A nanobody against a TonB C-terminal domain

The target is a TonB C-terminal domain-containing protein from Albitalea terrae, and the sequence used may be just one domain of it. Its site combines a loop and helix near the start of the chain with a strand near the end.

Target sequence: MPTPDWALDADMLVRNGVRSLRVEVLVSDKGRAEKCTVQAMEPPRPVLHQAIARQVCATRLTPAMRQGVAVASVRHVEILLTQE

Starting nanobody sequence: QVQLQESGGGLVQPGGSLRLSCAASGSISRFYKLGWYRQAPGKQRELVAAINNSGKTDYADSVKGRFTISRDNAKNTVYLQMNSLKPEDTAVYYCTAWSNEHLRLYWGQGTQVTVSS

Predicted starting complex, target first:
């Protein structure tokens, strides 16, 4: 399976001091990201939520498979930007 | 776990050149995007240059035409050639690698570049 080429702009997150975030992605049976919701962001930056959701949902994904059939799914995406 | 180690920083006069290197502990072909950030005292970190898997590059406006990013996948090394250096280029420079598999931005420890007469 190819790894998604996420459309998320890491530079925008770094410039805004974001250390980590989690996004919930609703993925259709055709691999379309239909709804993306920022679930957590450290530190909180609510003003960024819509821009992040739009970027993540611009990504084309591979649909989940059940018994060889493509199905809709929910993905939980954790993104880490911090120096350790 | 990926470790990034920068080298090549130092003191240089205005108009001079430096070449930064970044050695990775694992294959850099696994990273979608490799890059250099810099941070001057009292300023935010800024992206200086990036290079993706296809070789496409991106540069901050302030360094275009003076800096060149390149990669050597066989040596697991990323380079930043810095020409025509100016005092405003003085900063700590960080090598970075973005992993699509881990959705994580890996950072080196940083190397100081000082441009002063």
């Amino acid at each position: 399976m190819p790894t998604p080429d996420w459309a998320l702009d890491a530079d925008m997150l770094v410039r805004n001091g974001v250390r980590s975030l989690r996004v919930e992605v609703l993925v259709s049976d055709k691999g379309r990201a239909e709804k993306c919701t920022v679930q957590a962001m450290e530190p909180p930056r609510p003003v960024l939520h819509q821009a992040i959701a739009r970027q993540v949902c611009a990504t084309r994904l591979t649909p989940a498979m059940r018994q060889g059939v493509a199905v809709a799914s929910v993905r939980h995406v954790e993104i880490l930007l911090t120096q350790e | 776990q990926v470790q990034l180690q920068e080298s090549g920083g130092g003191l240089v006069q205005p108009g001079g050149s430096l070449r930064l290197s970044c050695a990775a502990s694992g294959s850099i072909s696994r990273f979608y995007k490799l890059g250099w950030y810099r941070q001057a005292p009292g300023k935010q970190r800024e992206l200086v240059a990036a290079i993706n898997n296809s070789g496409k590059t991106d540069y901050a406006d302030s360094v275009k035409g003076r800096f060149t990013i390149s990669r050597d996948n066989a040596k697991n090394t990323v380079y930043l050639q810095m020409n025509s250096l100016k005092p405003e280029d003085t900063a700590v420079y960080y090598c970075t690698a973005w992993s699509n598999e881990h959705l994580r931005l890996y950072w080196g420890q940083g190397t100081q570049v000082t441009v002063s007469s």

Numbering is sequential along each chain and follows no antibody scheme. On the target, the loop carries Pro4, Asp5 and Trp6, the helix presents Ala10, Asp11 and Val14, and the strand runs from Val77 to Leu80, followed by Leu81. The binder meets them with CDR1, CDR3 and part of its framework. All structures and outcomes here are computed predictions, not laboratory measurements. Each mutant is made from, and compared with, the best design so far, called the template.

The first mutant, Arg104Pro, alters a binder CDR3 residue that rests against target Leu80. The predicted consequence for complex formation is a large loss. No reliable pose emerges, so any explanation is tentative. Besides removing a long, charged side chain, proline restricts the backbone between two residues that hydrogen bond to Leu80.

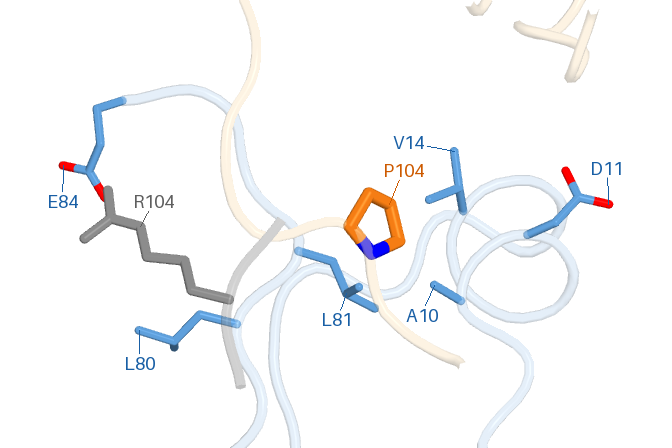
Arg104Pro overlaid on the template's pose near target Leu80 and Leu81, with the old side chain gray, the new one orange and target residues blue. The close-ups each come from a single predicted structure, whose polar contacts are dashed; the description keeps to bonds found in a majority of the models.

Leu105Tyr changes the next CDR3 residue, which packs against target Leu81 and shares a backbone hydrogen bond with Leu80. This mutant is predicted to enhance affinity and becomes the template. Tyrosine keeps both contacts, reaches Ala10, Asp11 and Val14 on the helix, and hydrogen bonds to Asp11. Elsewhere, binder Lys33 gains a salt bridge to Asp11, and binder Trp98 touches target Leu8. The ring probably helps by spanning the gap between strand and helix.

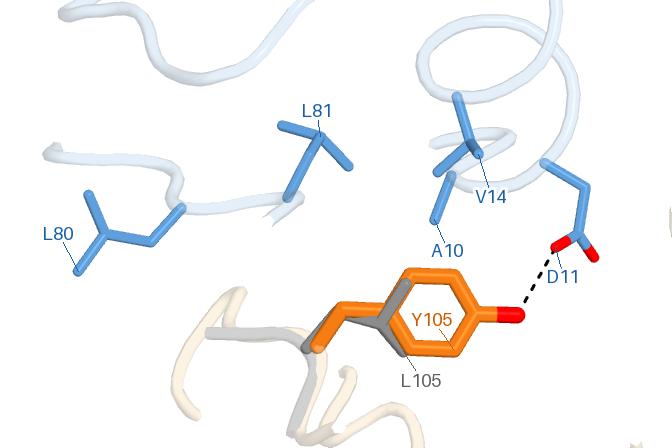
Leu105Tyr with target Ala10, Asp11, Val14, Leu80 and Leu81.

Tyr105Trp puts a larger ring in place of the tyrosine that links target Leu81 to the helix. What it produces is much weaker predicted binding. The model cannot place this binder with confidence. Tryptophan lacks the hydroxyl suited to Asp11, and its bulk may fit the space poorly.

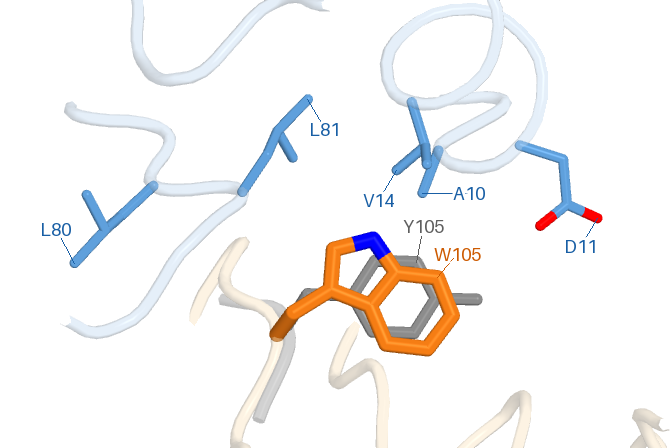
Tyr105Trp with target Ala10, Asp11, Val14 and Leu81.

Leu103Thr replaces a CDR3 leucine that contacts target Trp6, Leu8, Val77 and Ile79 and pairs its backbone with Leu80. The result is a predicted improvement on the template, and it is carried forward. Threonine retains all of these except Leu8 and adds a hydrogen bond to the backbone of Glu78, while binder Glu101 loses touch with target Thr3. Threonine plausibly suits a strand edge because its hydroxyl can meet exposed backbone while its methyl group packs.

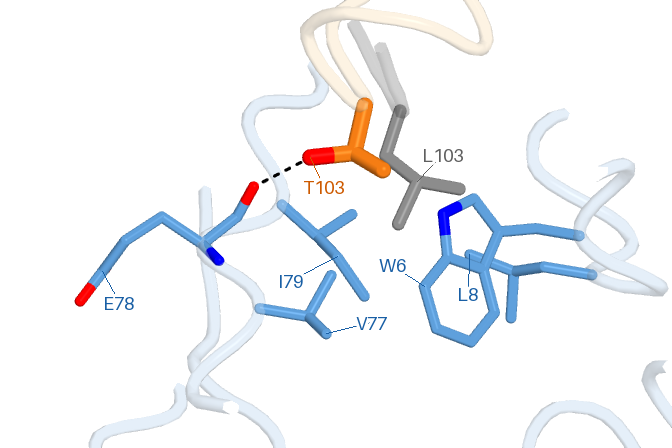
Leu103Thr with target Trp6, Leu8, Val77, Glu78 and Ile79.

Trp98Tyr exchanges aromatic residues at a CDR3 position lying against target Ala10. For complex formation, the model predicts a large loss. It finds no dependable arrangement of the two chains. The broad indole may fill space that tyrosine cannot, although the contact with Ala10 hardly explains so large an effect.

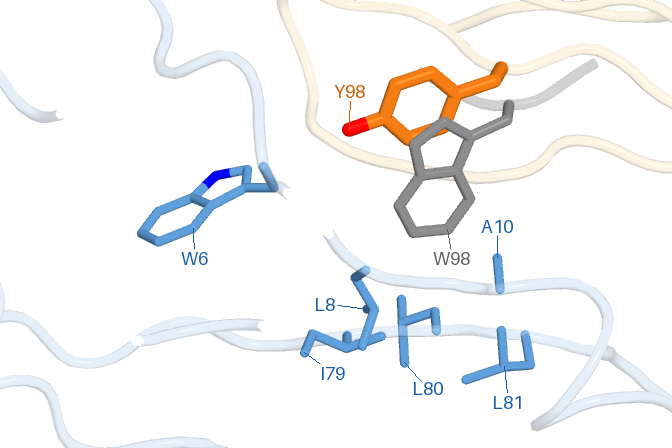
Trp98Tyr overlaid on the template's pose near target Leu8, Ala10 and Ile79.

Asn100Val substitutes a nonpolar side chain for the CDR3 asparagine that hydrogen bonds to target Asp5. The mutant is expected to lower affinity sharply. Valine still lies against Asp5, but the hydrogen bond is gone. A hydrocarbon group is probably poor compensation for the water it displaces from this polar loop.

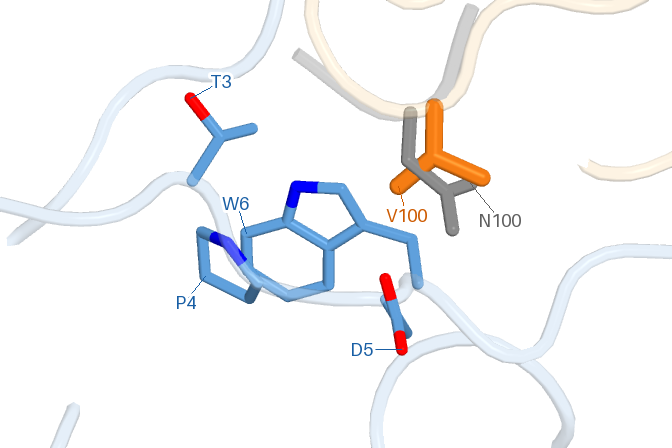
Asn100Val with target Thr3, Pro4, Asp5 and Trp6.

Lys33Tyr, in CDR1, replaces the lysine that forms a salt bridge with target Asp11. It yields far weaker binding in the prediction. No trustworthy pose is available to inspect, but a neutral ring cannot pair charges with aspartate, which is the likely cost.

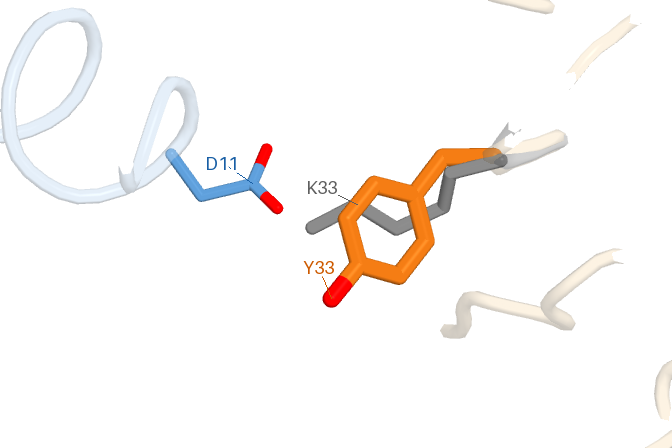
Lys33Tyr overlaid on the template's pose beside target Asp11.

Tyr105Phe removes only the hydroxyl from the binder residue that packs on the target helix and hydrogen bonds to Asp11. Against the target, this is a large predicted step back from the template. The placement of the binder becomes uncertain. Since the ring remains, the comparison suggests that the hydroxyl's bond to Asp11 is an important part of tyrosine's contribution.

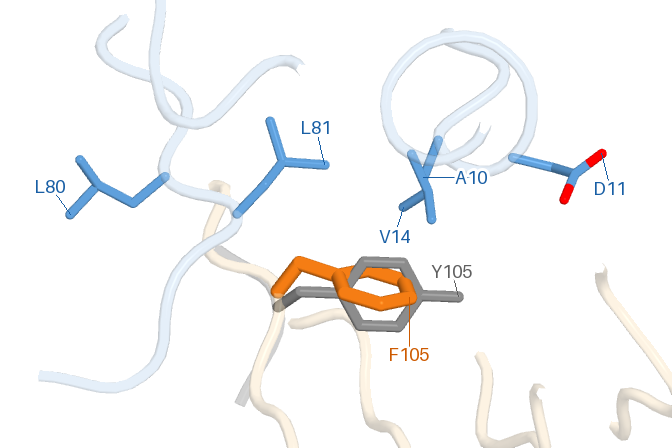
Tyr105Phe with target Ala10, Asp11, Val14 and Leu81.

Thr103Ser trims the methyl group from the threonine that touches target Trp6, Val77 and Ile79 and bonds to the Glu78 backbone. The computed effect on complex formation is a large loss. There is no convincing pose, even though serine retains a hydroxyl. The methyl probably supplies necessary packing, and threonine's branching may also steady an extended backbone.

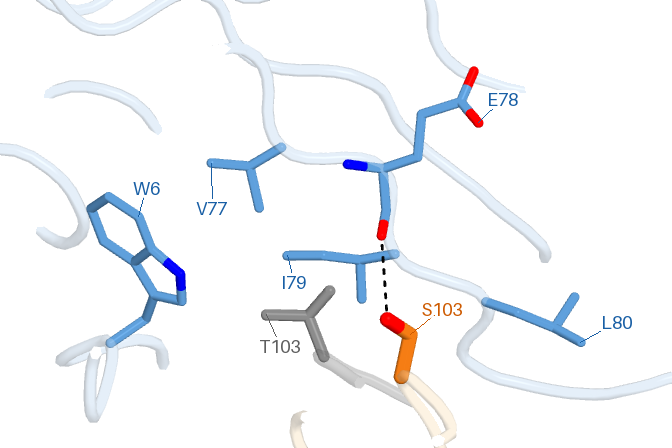
Thr103Ser with target Trp6, Val77, Glu78 and Ile79.

Lys33Asn offers a short amide in place of the binder lysine paired with target Asp11. The model classes it as strongly affinity-lowering. It again fails to settle on a complex. Asparagine and tyrosine can both donate hydrogen bonds, so their shared outcome points to a need for lysine's charge, perhaps together with its flexible reach.

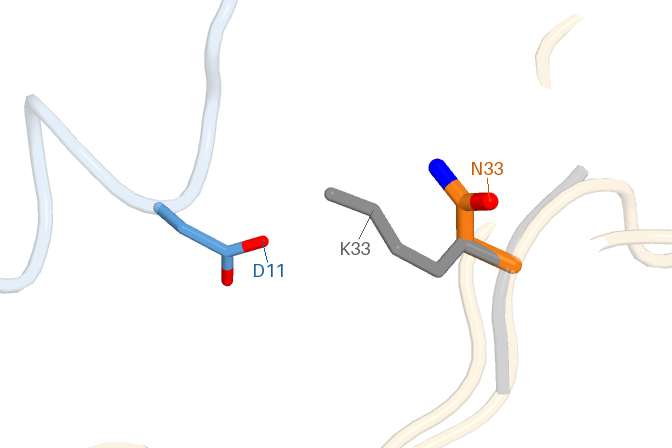
Lys33Asn overlaid on the template's pose beside target Asp11.

Tyr32Lys changes a CDR1 residue that, in the current template, only grazes target Asp5. What it produces is tighter predicted binding, and this mutant becomes the template. Lysine forms a salt bridge with Asp5 and a hydrogen bond to the backbone of Trp6. Binder Asn100 also gains packing against Trp6 and a bond to its backbone. A complementary charge appears to secure the target loop better than a loosely engaged ring.

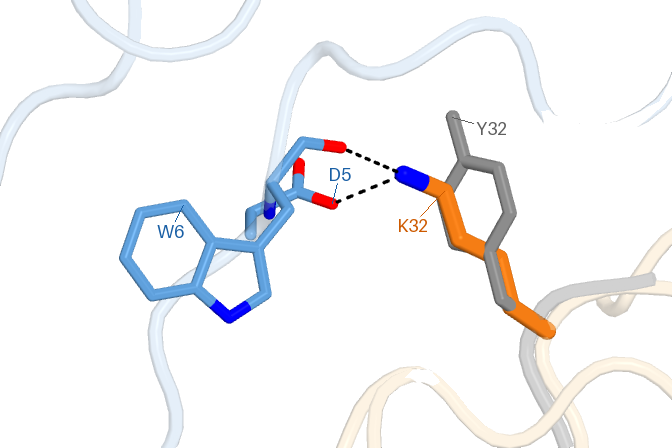
Tyr32Lys with target Asp5 and Trp6.

Arg104Gln puts a neutral, polar side chain where the binder's arginine lies against target Leu80. The prediction is a steep decline from the template. Glutamine preserves the Leu80 contact, but binder Asn100 no longer packs on target Trp6, nor Tyr105 on Asp11. The local contact does not explain the result. With both glutamine and proline disfavored, arginine's length or charge may help position CDR3 as a whole.

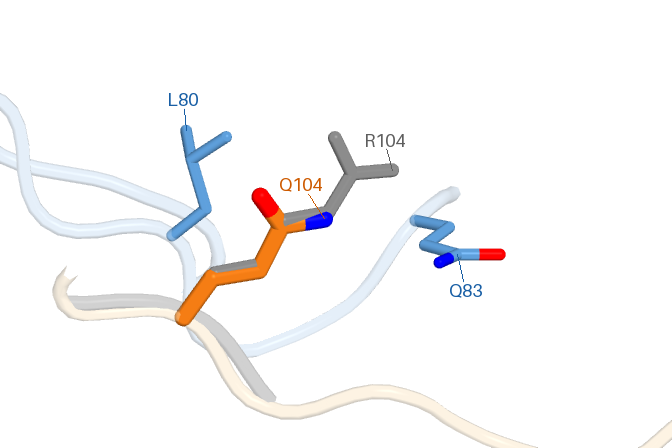
Arg104Gln with target Leu80 and Gln83.

Tyr105Trp is now tested with Thr103 and Lys32 present, again replacing the tyrosine that contacts target Ala10, Asp11, Val14 and Leu81. The predicted consequence for the complex is a large loss. This time a pose is obtained, in which tryptophan keeps Ala10, Leu81 and the backbone bond to Leu80 but loses Asp11 and Val14. New contacts from binder Trp98 to target Ile79 and from binder Trp107 to target Gln83 apparently cannot offset the reduced hold on the helix.

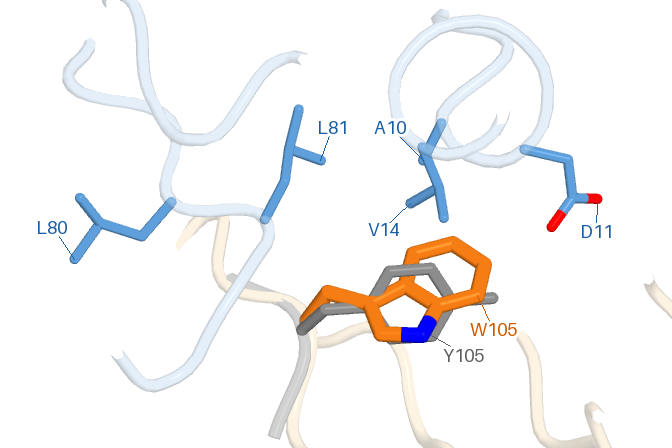
Tyr105Trp in the Lys32 template, with target Ala10, Asp11, Val14 and Leu81.

Asn100Ile replaces a binder residue that now hydrogen bonds to the backbone of target Pro4 and Trp6 and packs against Trp6. This mutant is predicted to lower affinity greatly. Isoleucine merely touches Asp5. Binder Trp98 picks up target Ile79, but Thr103 loses Trp6 and its bond to Glu78, and Tyr105 loses its packing on Asp11. As with valine, the likely cause is the missing amide, whose bonds may also keep the rest of CDR3 in register.

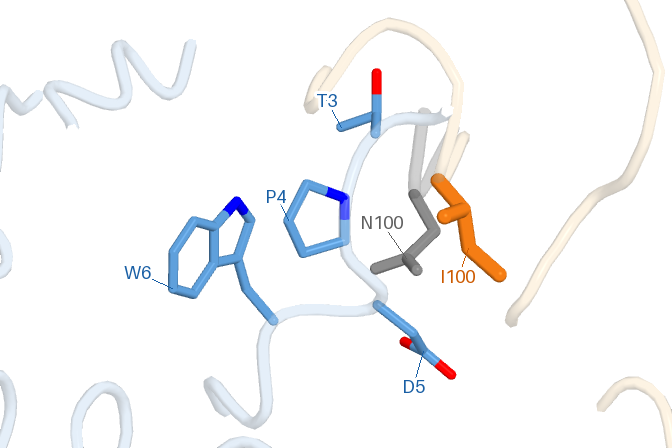
Asn100Ile with target Thr3, Pro4, Asp5 and Trp6.

Tyr105Phe is likewise tested in the Lys32 template, deleting the hydroxyl from the ring that meets target Asp11. It gives weaker predicted binding, though the drop is smaller than in the earlier background. Phenylalanine keeps Ala10, Val14, Leu81 and the backbone bond to Leu80, and loses only Asp11. This supports the inference that the position needs both a fitting ring and a polar tip.

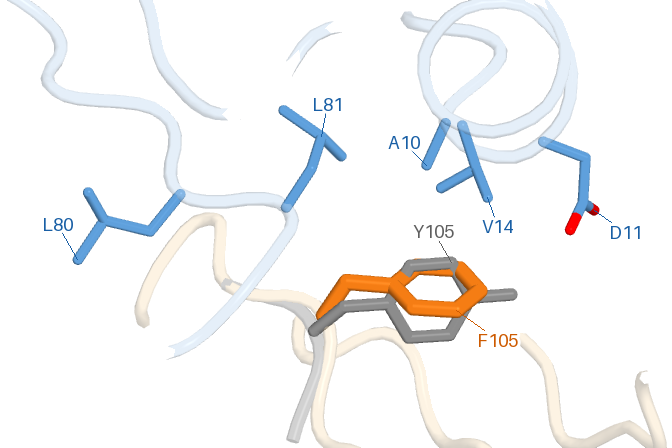
Tyr105Phe in the Lys32 template, with target Ala10, Asp11, Val14 and Leu81.

Thr103Ile keeps a branched side chain but makes it nonpolar, where threonine meets target Trp6, Val77, Ile79 and the Glu78 backbone. The model ranks it as a regression from the template. Isoleucine retains Trp6, Ile79 and the backbone pairing with Leu80, but loses Val77 and the Glu78 bond, and binder Asn100 stops packing on Trp6. Taken with leucine and serine, this suggests that threonine is favored for combining a hydroxyl with compact packing.

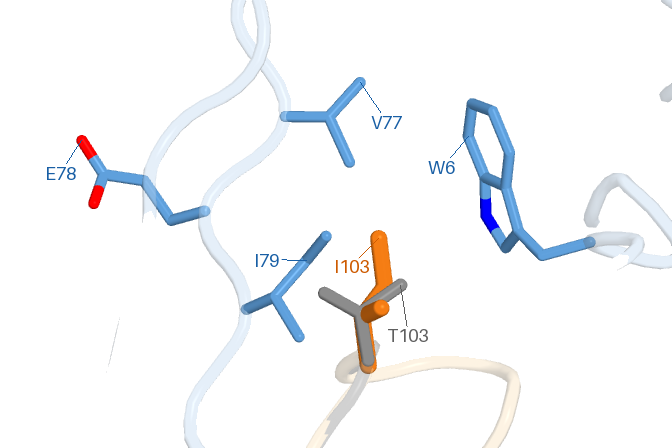
Thr103Ile with target Trp6, Val77, Glu78 and Ile79.

Lys33Tyr is repeated with a lysine now next door at binder position 32, again removing the salt bridge partner of target Asp11. The expected effect on complex formation is a large loss. No credible pose results. The neighboring lysine, which serves Asp5 in the template, seems unable to stand in for Lys33.

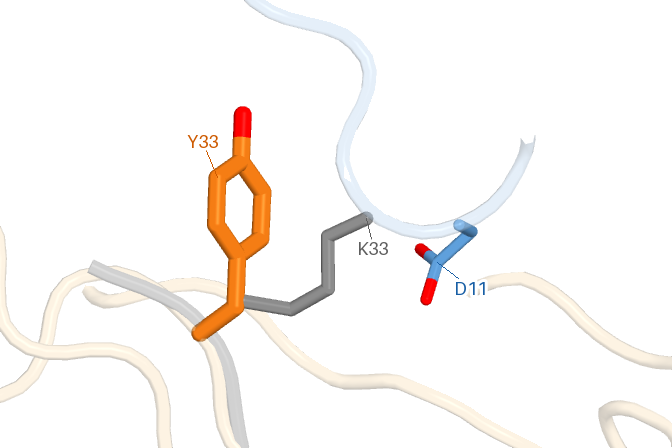
Lys33Tyr overlaid on the Lys32 template's pose beside target Asp11.

The best design overall is Tyr32Lys/Leu103Thr/Leu105Tyr. It is predicted to bind far better than the starting nanobody, and its interface is modelled with confidence.

Final nanobody sequence: QVQLQESGGGLVQPGGSLRLSCAASGSISRFKKLGWYRQAPGKQRELVAAINNSGKTDYADSVKGRFTISRDNAKNTVYLQMNSLKPEDTAVYYCTAWSNEHTRYYWGQGTQVTVSS

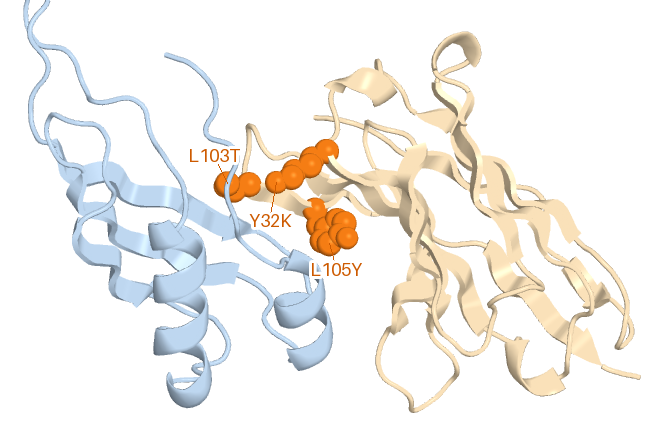
The final complex, with the target pale blue, the binder pale orange and the side chains of Lys32, Thr103 and Tyr105 as orange spheres.

The predictions favor a binder that pairs its CDR3 backbone with target Leu80 and supplies a positive charge to each of two aspartates, through Lys32 for Asp5 and Lys33 for Asp11. Binder position 105 does best with tyrosine, which packs between the helix and Leu81 while hydrogen bonding to Asp11. Position 103 does best with threonine, which fits against Trp6, Val77 and Ile79 and bonds to the Glu78 backbone. Position 100 calls for a polar group, here asparagine, to meet the backbone of Pro4 and Trp6. Binder Trp98 and Arg104 are best retained, though the reasons are less clear. Framework Tyr37, Leu47 and Trp107 add contacts around target Asp11, Val14, Leu81 and Thr82, but no mutant tests them.

The predictions argue against neutral residues at binder position 33, nonpolar ones at 100, tyrosine at 98, and proline or glutamine at 104. They also disfavor close relatives of the preferred residues, namely serine or isoleucine at 103 and phenylalanine or tryptophan at 105. At these two positions, the modelled site rewards side chains that provide close packing and a hydrogen bond together.